Interviewer: The target is a DUF3791 domain-containing protein from Bacteroidales: MNNETQFLIDSLVERLVVWTMEEFNLSLQEALSVVYNSQLYEKILDVETGLYYQSSRYNYNLLRREITLGKIA

The starting nanobody is: QVQLQESGGGLVQPGGSLRLSCAASGGISSLIIMSWVRQAPGEGREWVSSIRLSDGSTFYADSVKGRFTIARDNVKNTLYLLMDSLKSDDTAVYYCAKFVRLGGRPLPLHWGQGTQVTVSS

A model of the two together, with the target as the first chain:
């Protein structure tokens, strides 16, 4: 994984964590655990999905669906 | 800082009753599931009961259904486990835990320190 891809993923994860904290009233530790253990995160790391190129809003909508509905799509 | 603290354990005779309490601090959200999990000596952790904070739905393991009741006091932010008709195989350390469900699977976020329940004649 090159530095540009890692930067995009890190920036995306940071936004996901912050929004998860805010929407679900979670501590930083709790939100980190949610994001890193999500199926969405596994797909973000898989470069073939292209999700790391999608907006933070697009990815967060997927995460919210996973948390509330139990699936990404 | 401690976010979950259990109390109320003790020694009780078979057929007796106990009420466990779990004081929770910090924020509580509707996606959070509060649970009781127990561990007998030499055994793995066994799920006992859960309550979903969004709608108050309660769930019980078959081994305790009809004998145990989980409840939450939203004002005091306290979780209870009322245990009736206790048996020797209920002897365990009882943990309070904060969970979420992700992708259909449980994810523990926090565990309490545990409180000992001993059922002995």
């Amino acid at each position: 994984m090159n530095n540009e891809t890692q930067f995009l993923i890190d920036s995306l994860v940071e936004r996901l964590v912050v929004w998860t904290m805010e929407e679900f009233n979670l501590s930083l530790q709790e939100a980190l655990s949610v994001v890193y253990n999500s199926q969405l995160y596994e797909k973000i790391l898989d470069v073939e999905t292209g999700l790391y190129y999608q907006s933070s809003r697009y990815n967060y909508n997927l995460l919210r669906r996973e948390i509330t509905l139990g699936k990404i799509a | 800082q401690v976010q979950l603290q259990e109390s109320g354990g003790g020694l009780v005779q078979p057929g007796g009753s106990l009420r466990l309490s779990c004081a929770a601090s910090g924020g509580i959200s509707s996606l959070i599931i509060m649970s009781w999990v127990r561990q007998a000596p030499g055994e793995g952790r066994e799920w006992v009961s859960s309550i979903r904070l969004s709608d108050g739905s309660t769930f019980y393991a078959d081994s305790v259904k009809g004998r145990f009741t989980i409840a939450r006091d939203n004002v005091k932010n306290t979780l209870y486990l009322l245990m009736d008709s206790l048996k020797s195989d209920d002897t365990a350390v009882y943990y309070c835990a904060k969970f979420v469900r992700l992708g259909g699977r449980p994810l523990p976020l926090h565990w309490g320190q545990g409180t000992q329940v001993t059922v002995s004649s």

Every structure and binding outcome here is a computer prediction, not a measurement.

Numbering each chain sequentially, the first round changes the binder's L to K at position 31, L to A at 102 and P to V at 106. What happens?

Designer: The set is predicted to be damaging. In the starting binder, L31 in the CDR1 loop rests on target F24 and I67, while L102 in CDR3 covers target V34, N37, S38 and I67. P106 has no stable partner. The variant cannot be placed reliably, so lost hydrophobic packing is only a possible cause.

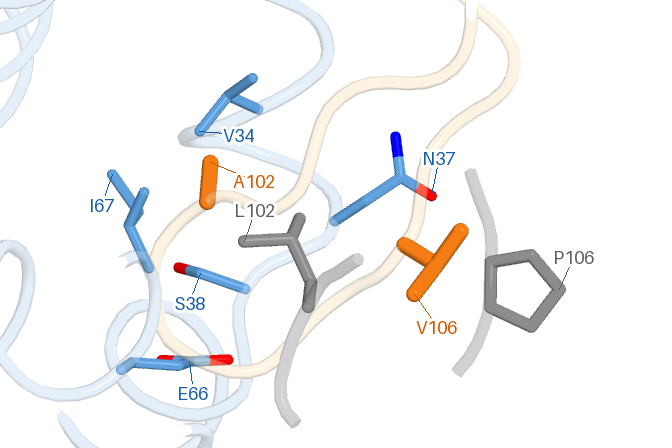
L to A at 102 and P to V at 106 are overlaid on the earlier pose near target V34 and I67, with old side chains gray, new ones orange and target residues blue. In every panel, a dashed line is a polar contact in that particular model; the text follows the consensus of the predictions, so the two can differ.

Interviewer: What about R to Q at position 101 with L to A at 102?

Designer: That is also predicted to be damaging. Binder R101 only grazes target E66 and I67, so the leucine has more packing to lose, but no dependable pose emerges to separate their effects.

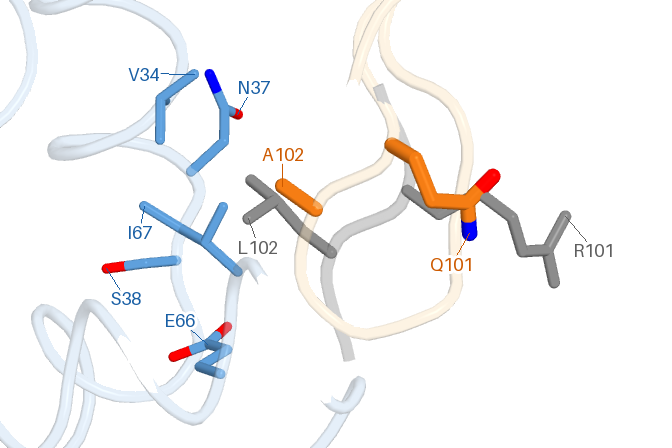
R to Q at 101 and L to A at 102 appear with target V34, E66 and I67.

Interviewer: And L to K at position 31 with L to A at 102?

Designer: Damaging, the prediction says. Both leucines that meet target I67 are replaced, and the pose becomes uncertain. The first round's setback therefore does not require the edit at 106.

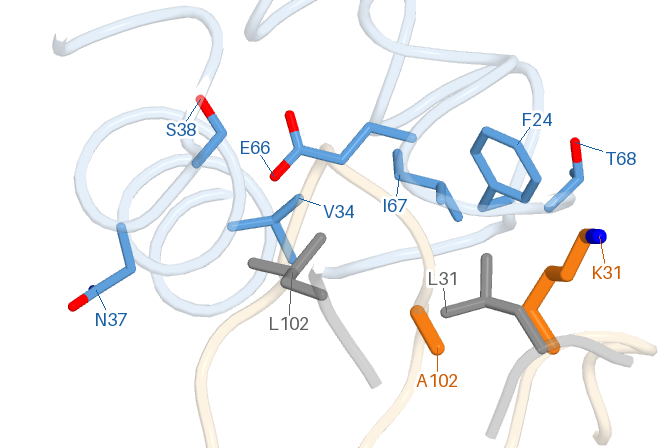
L to K at 31 and L to A at 102 are overlaid on the earlier pose beside target F24 and I67.

Interviewer: How does S to R at position 57 fare with L to A at 102?

Designer: The pair is predicted to be damaging. Binder S57, in CDR2, makes no lasting contact, and with no reliable pose there is no evidence that arginine supplies one.

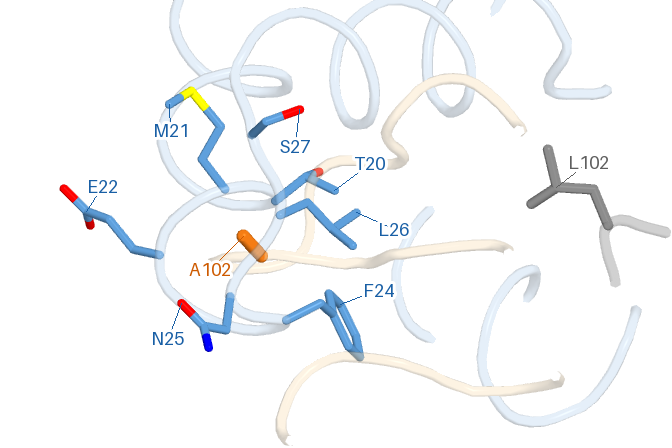
L to A at 102 is overlaid on the earlier pose, with target F24, N25 and L26 drawn.

Interviewer: Next come S to T at position 29, L to I at 31 and L to D at 102.

Designer: Together they are predicted to be damaging. Binder S29 touches target F24 and hydrogen-bonds to its backbone, with L31 alongside. Branching near the backbone could disturb that fit, and aspartate may dislike the nonpolar surface of target V34 and I67. The new contacts are unresolved.

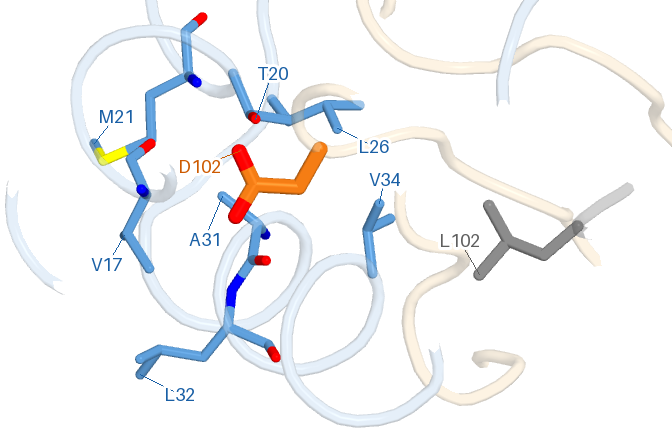
L to D at 102 is overlaid on the earlier pose, with target M21, L26 and V34 drawn.

Interviewer: What of G to Q at position 103 and L to F at 109?

Designer: This round is predicted to be damaging. Binder G103 skims target Q39, E66 and G70, and L109 lies against target E30. Both edits add bulk, so crowding is plausible, though the pose is too uncertain to show it.

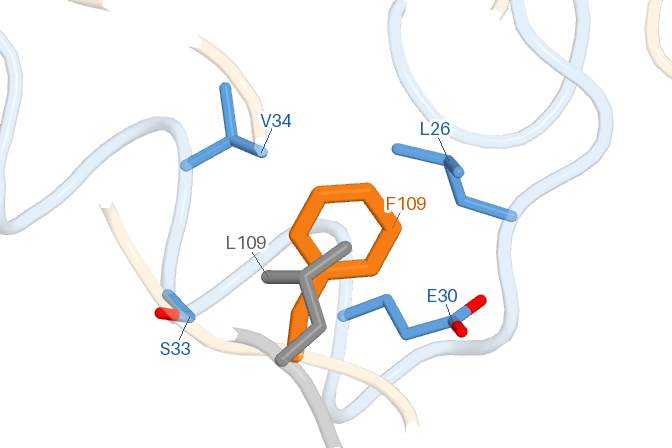
L to F at 109 appears with target L26, E30 and V34.

Interviewer: And R to E at position 105 with L to G at 107?

Designer: They are predicted to be damaging. Binder R105 hydrogen-bonds to the backbone of target N37, and L107 sits against target V34 and N37. Glutamate cannot donate that bond and glycine has no side chain to pack, which may be why no clear pose forms.

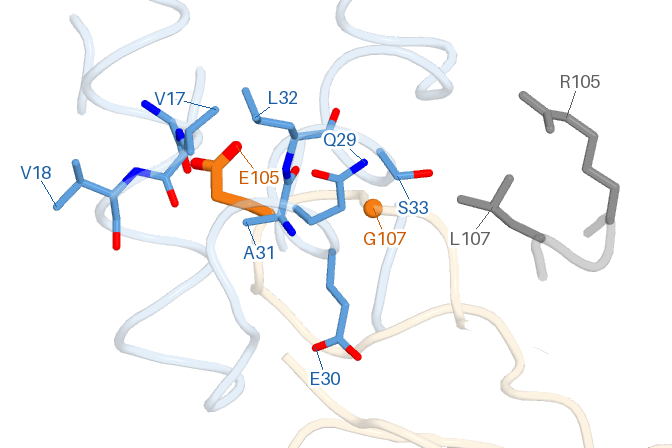
R to E at 105 and L to G at 107 are overlaid on the earlier pose, with target E30 and S33 drawn.

Interviewer: What follows from R to K at position 101, L to T at 102 and R to S at 105?

Designer: A damaging result is predicted, and the starting design remains the incumbent. Threonine offers target V34 and I67 less nonpolar surface, and serine may not reach target N37. Without a trustworthy pose, no single edit can be blamed.

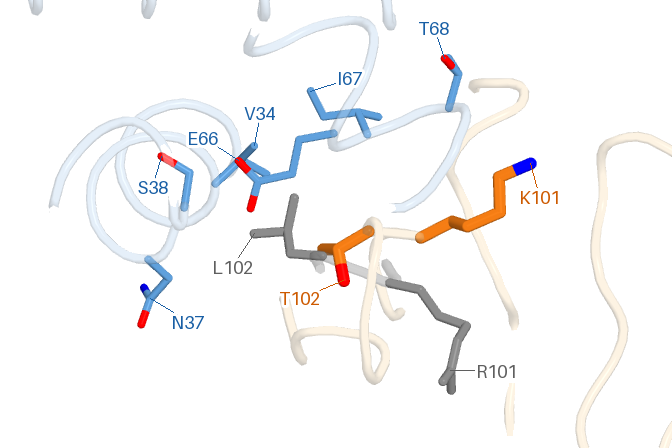
R to K at 101 and L to T at 102 are overlaid on the earlier pose near target V34, E66 and I67.

Interviewer: How about L to K at position 31 with R to Q at 101?

Designer: That is predicted to be strongly advantageous, and it becomes the incumbent. The pose shifts. Binder K31 keeps target F24 but leaves I67. Q101, where arginine made little contact, now lies against target T68, pairs with it backbone to backbone, and hydrogen-bonds to the backbone of target K71. Binder I33 and R52 gain target L69, and binder F59 gains target K71. Engaging the target's C-terminal end probably helps, though neither edit earns the credit alone.

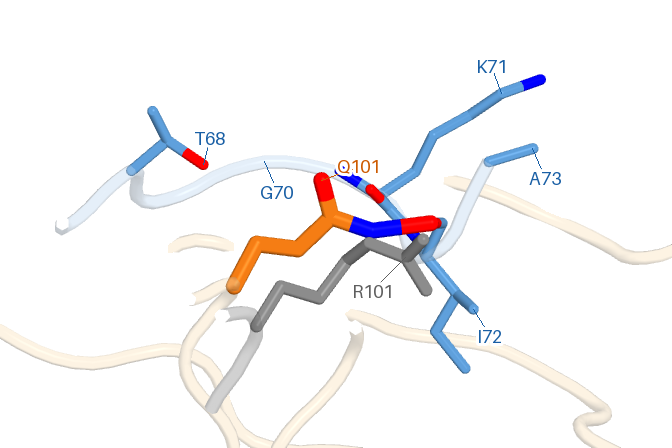
R to Q at 101 appears with target T68, G70 and K71.

Interviewer: On that incumbent, what about F to S at position 99, L to A at 102 and P to V at 106?

Designer: The trio is predicted to be advantageous and is carried forward. Binder S99 loses phenylalanine's contact with target I72, V106 keeps proline's, and A102 only brushes the patch leucine covered. The recent contacts of I33, R52 and F59 go, but binder G27 gains a backbone hydrogen bond to target N25, while S29 and I32 settle against target F24. Better seating of CDR1 may outweigh the losses. The edits at 102 and 106 also appear in the first round, so context evidently matters.

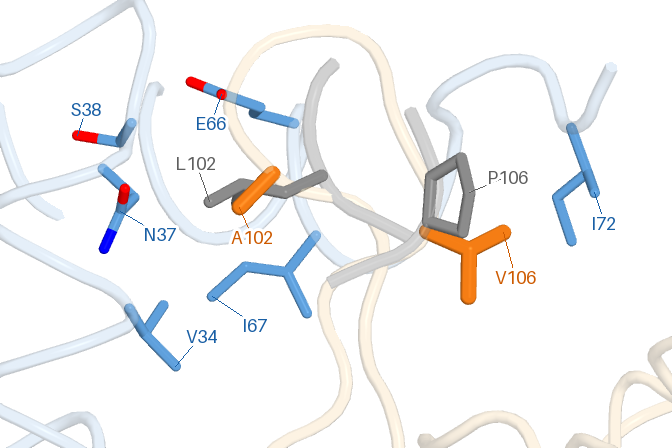
L to A at 102 and P to V at 106 appear with target V34, N37 and I72.

Interviewer: What does K to R at position 31 do?

Designer: It is predicted to be damaging. Either residue touches target E23 and F24 and forms a salt bridge with E23, so local contacts don't explain it. The cost may lie elsewhere, as binder I33, W47 and F59 all lose target I72.

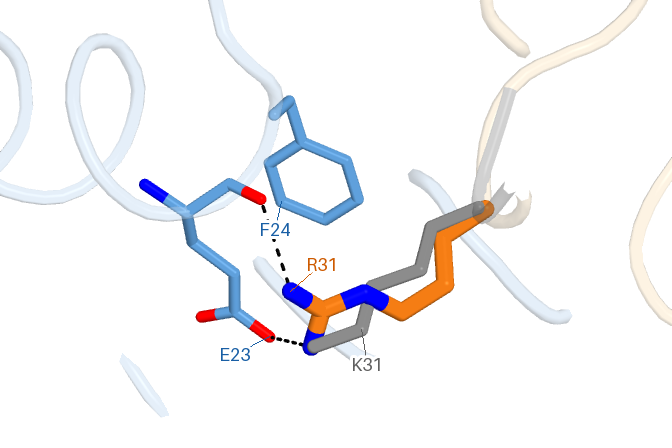
K to R at 31 appears with target E23 and F24.

Interviewer: And S to F at position 29?

Designer: That edit is predicted to be severely damaging. The ring keeps serine's contact with target F24 and adds N25, but binder G27 loses its hydrogen bond, I32 loses target F24 and I33 loses target I72. The extra bulk seems to unseat the loop.

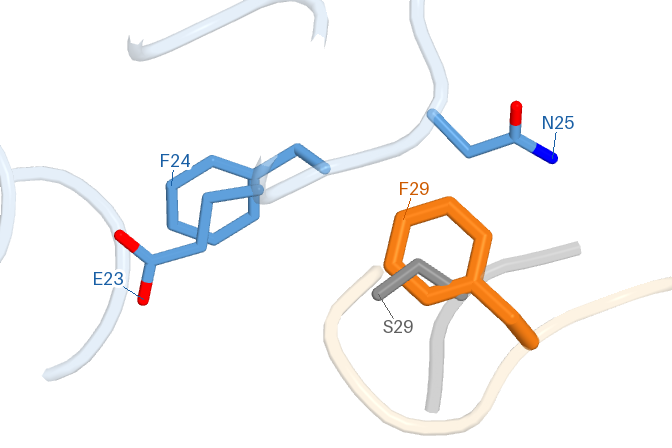
S to F at 29 appears with target F24 and N25.

Interviewer: Next are S to D at position 29, F to N at 59 and G to P at 103.

Designer: They are predicted to be very damaging, leaving no reliable pose. In the incumbent, S29 meets target F24, F59 meets target I72, and the G103 backbone hydrogen-bonds to target N37 and E66. Proline restricts the backbone and lacks an amide hydrogen, while the other edits put more polar groups against hydrophobic partners. Any could contribute.

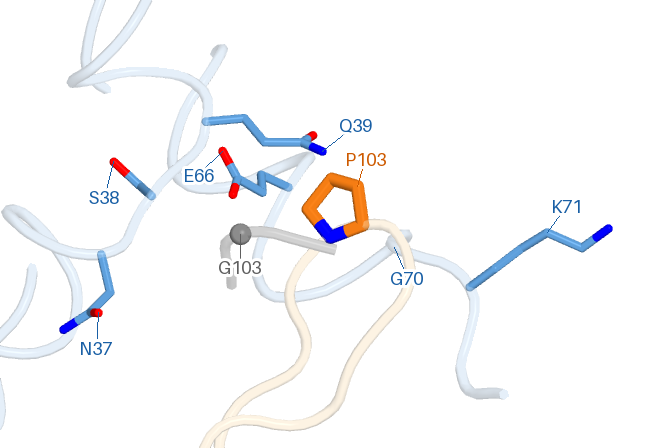
G to P at 103 is overlaid on the earlier pose near target N37 and E66.

Interviewer: What about K to L at position 31 with K to Y at 98?

Designer: This pair is predicted to be highly damaging. Both salt bridges go, binder K31 to target E23 and binder K98 to target E30. L31 finds no steady partner, and Y98 leans on target L26. Contacts gained with target I67 and V34 accompany others lost with F24 and I72. Charge pairing probably matters, although the two edits are not separated.

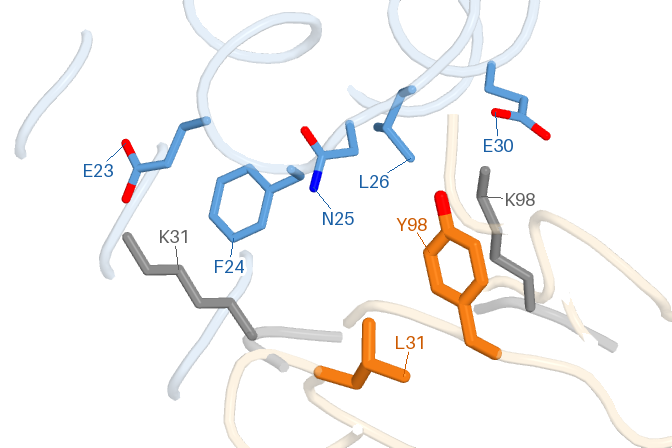
K to L at 31 and K to Y at 98 appear with target E23, L26 and E30.

Interviewer: And G to R at position 27 with G to A at 103?

Designer: They are predicted to be tolerated, with essentially no change, so the incumbent stays. Binder R27 retains the backbone bond to target N25 and adds packing there. A103 keeps the bond to target E66 but drops the one to N37, and Q101 loses target G70. Gains and losses may cancel.

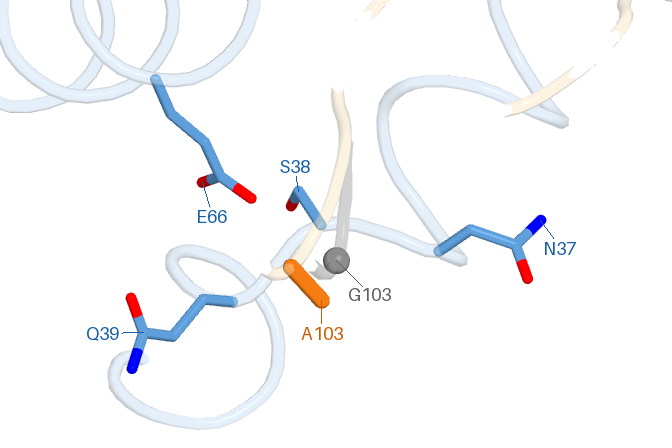
G to A at 103 appears with target N37 and E66.

Interviewer: How does Q to A at position 101 fare?

Designer: It is predicted to be advantageous, giving a new incumbent. Alanine still fits against target I67 and G70, though glutamine's hydrogen bond to the target K71 backbone is gone. Binder W47 loses target I72, but binder R52 now touches it and hydrogen-bonds to the backbones of target T68 and G70. The smaller side chain may let R52 approach.

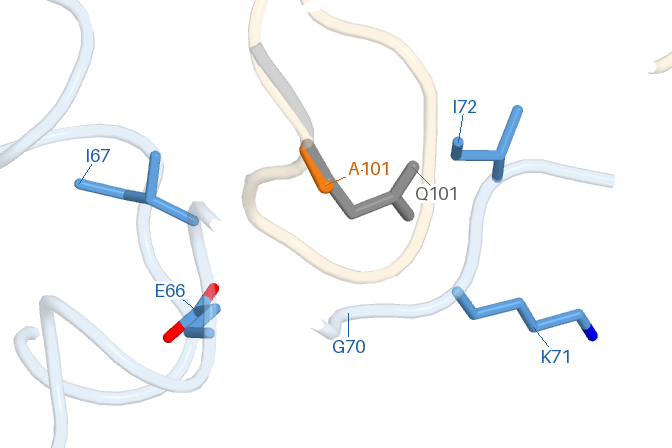
Q to A at 101 appears with target I67, G70 and K71.

Interviewer: What about A to Y at position 102?

Designer: The prediction is that it is severely damaging. Alanine lightly touches target V34, N37, S38 and E66, and tyrosine yields no dependable pose. Leucine fits here in earlier designs, but a rigid ring may be too large for this arrangement.

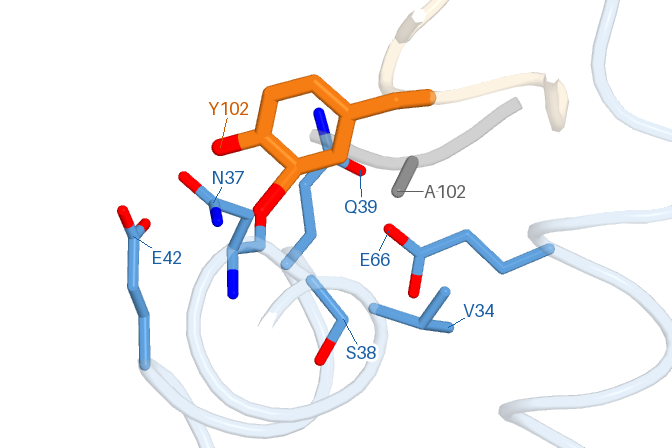
A to Y at 102 appears with target V34, N37, S38 and E66.

Interviewer: And V to Y at position 100?

Designer: That too is predicted to be strongly damaging. Binder V100 nestles against target V34 and I67, a natural place for a compact hydrophobic group. Tyrosine probably overfills it, though its placement is uncertain.

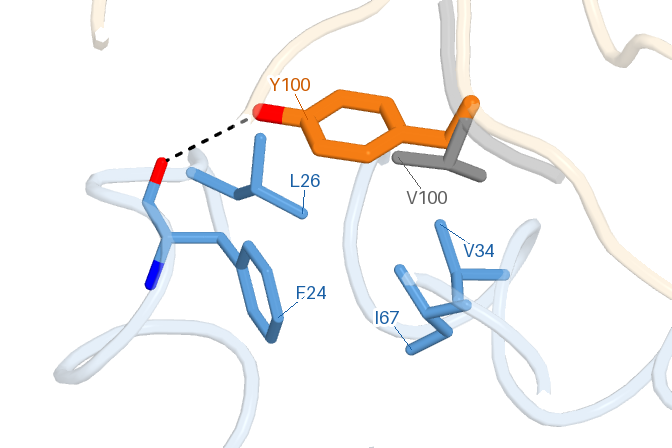
V to Y at 100 appears with target F24, L26, V34 and I67.

Interviewer: Which design is best overall?

Designer: The incumbent carrying L to K at 31, F to S at 99, R to A at 101, L to A at 102 and P to V at 106. It is predicted to bind far better than the start: QVQLQESGGGLVQPGGSLRLSCAASGGISSKIIMSWVRQAPGEGREWVSSIRLSDGSTFYADSVKGRFTIARDNVKNTLYLLMDSLKSDDTAVYYCAKSVAAGGRVLPLHWGQGTQVTVSS

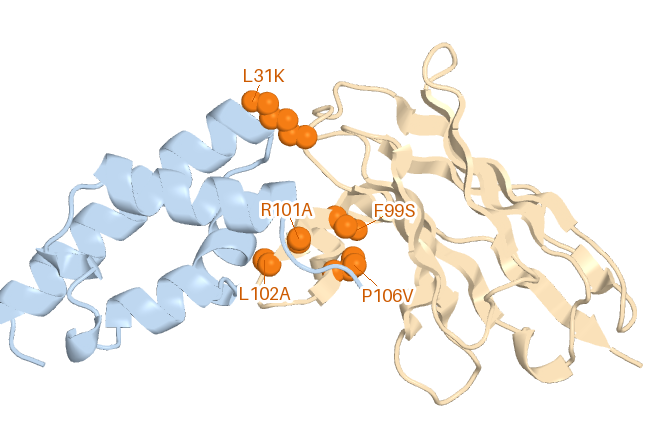
The whole complex shows the target in pale blue and the binder in pale orange, with side chains that differ from the start as orange spheres.

Interviewer: What does this target want from a binder?

Designer: The predictions favor hydrophobic packing flanked by charge pairs, with binder lysines at 31 and 98 meeting target E23 and E30. Target F24 takes a small residue at binder position 29, alongside I32. Target V34 takes the binder's aliphatic V100, L107 and L109. The target's tail, I72 and A73, is held by binder I33, W47, F59 and V106, while R52 hydrogen-bonds to the target backbone nearby.

In this pose they also favor a compact CDR3 stretch, with alanines at 101 and 102 and a backbone at 103 free to hydrogen-bond. They disfavor aromatic bulk at 29, 100 and 102, arginine at 31, and removing both lysines. The preference at 102 is conditional: alanine belongs to an improvement only alongside the edits at 99 and 106, after those at 31 and 101 have shifted the pose.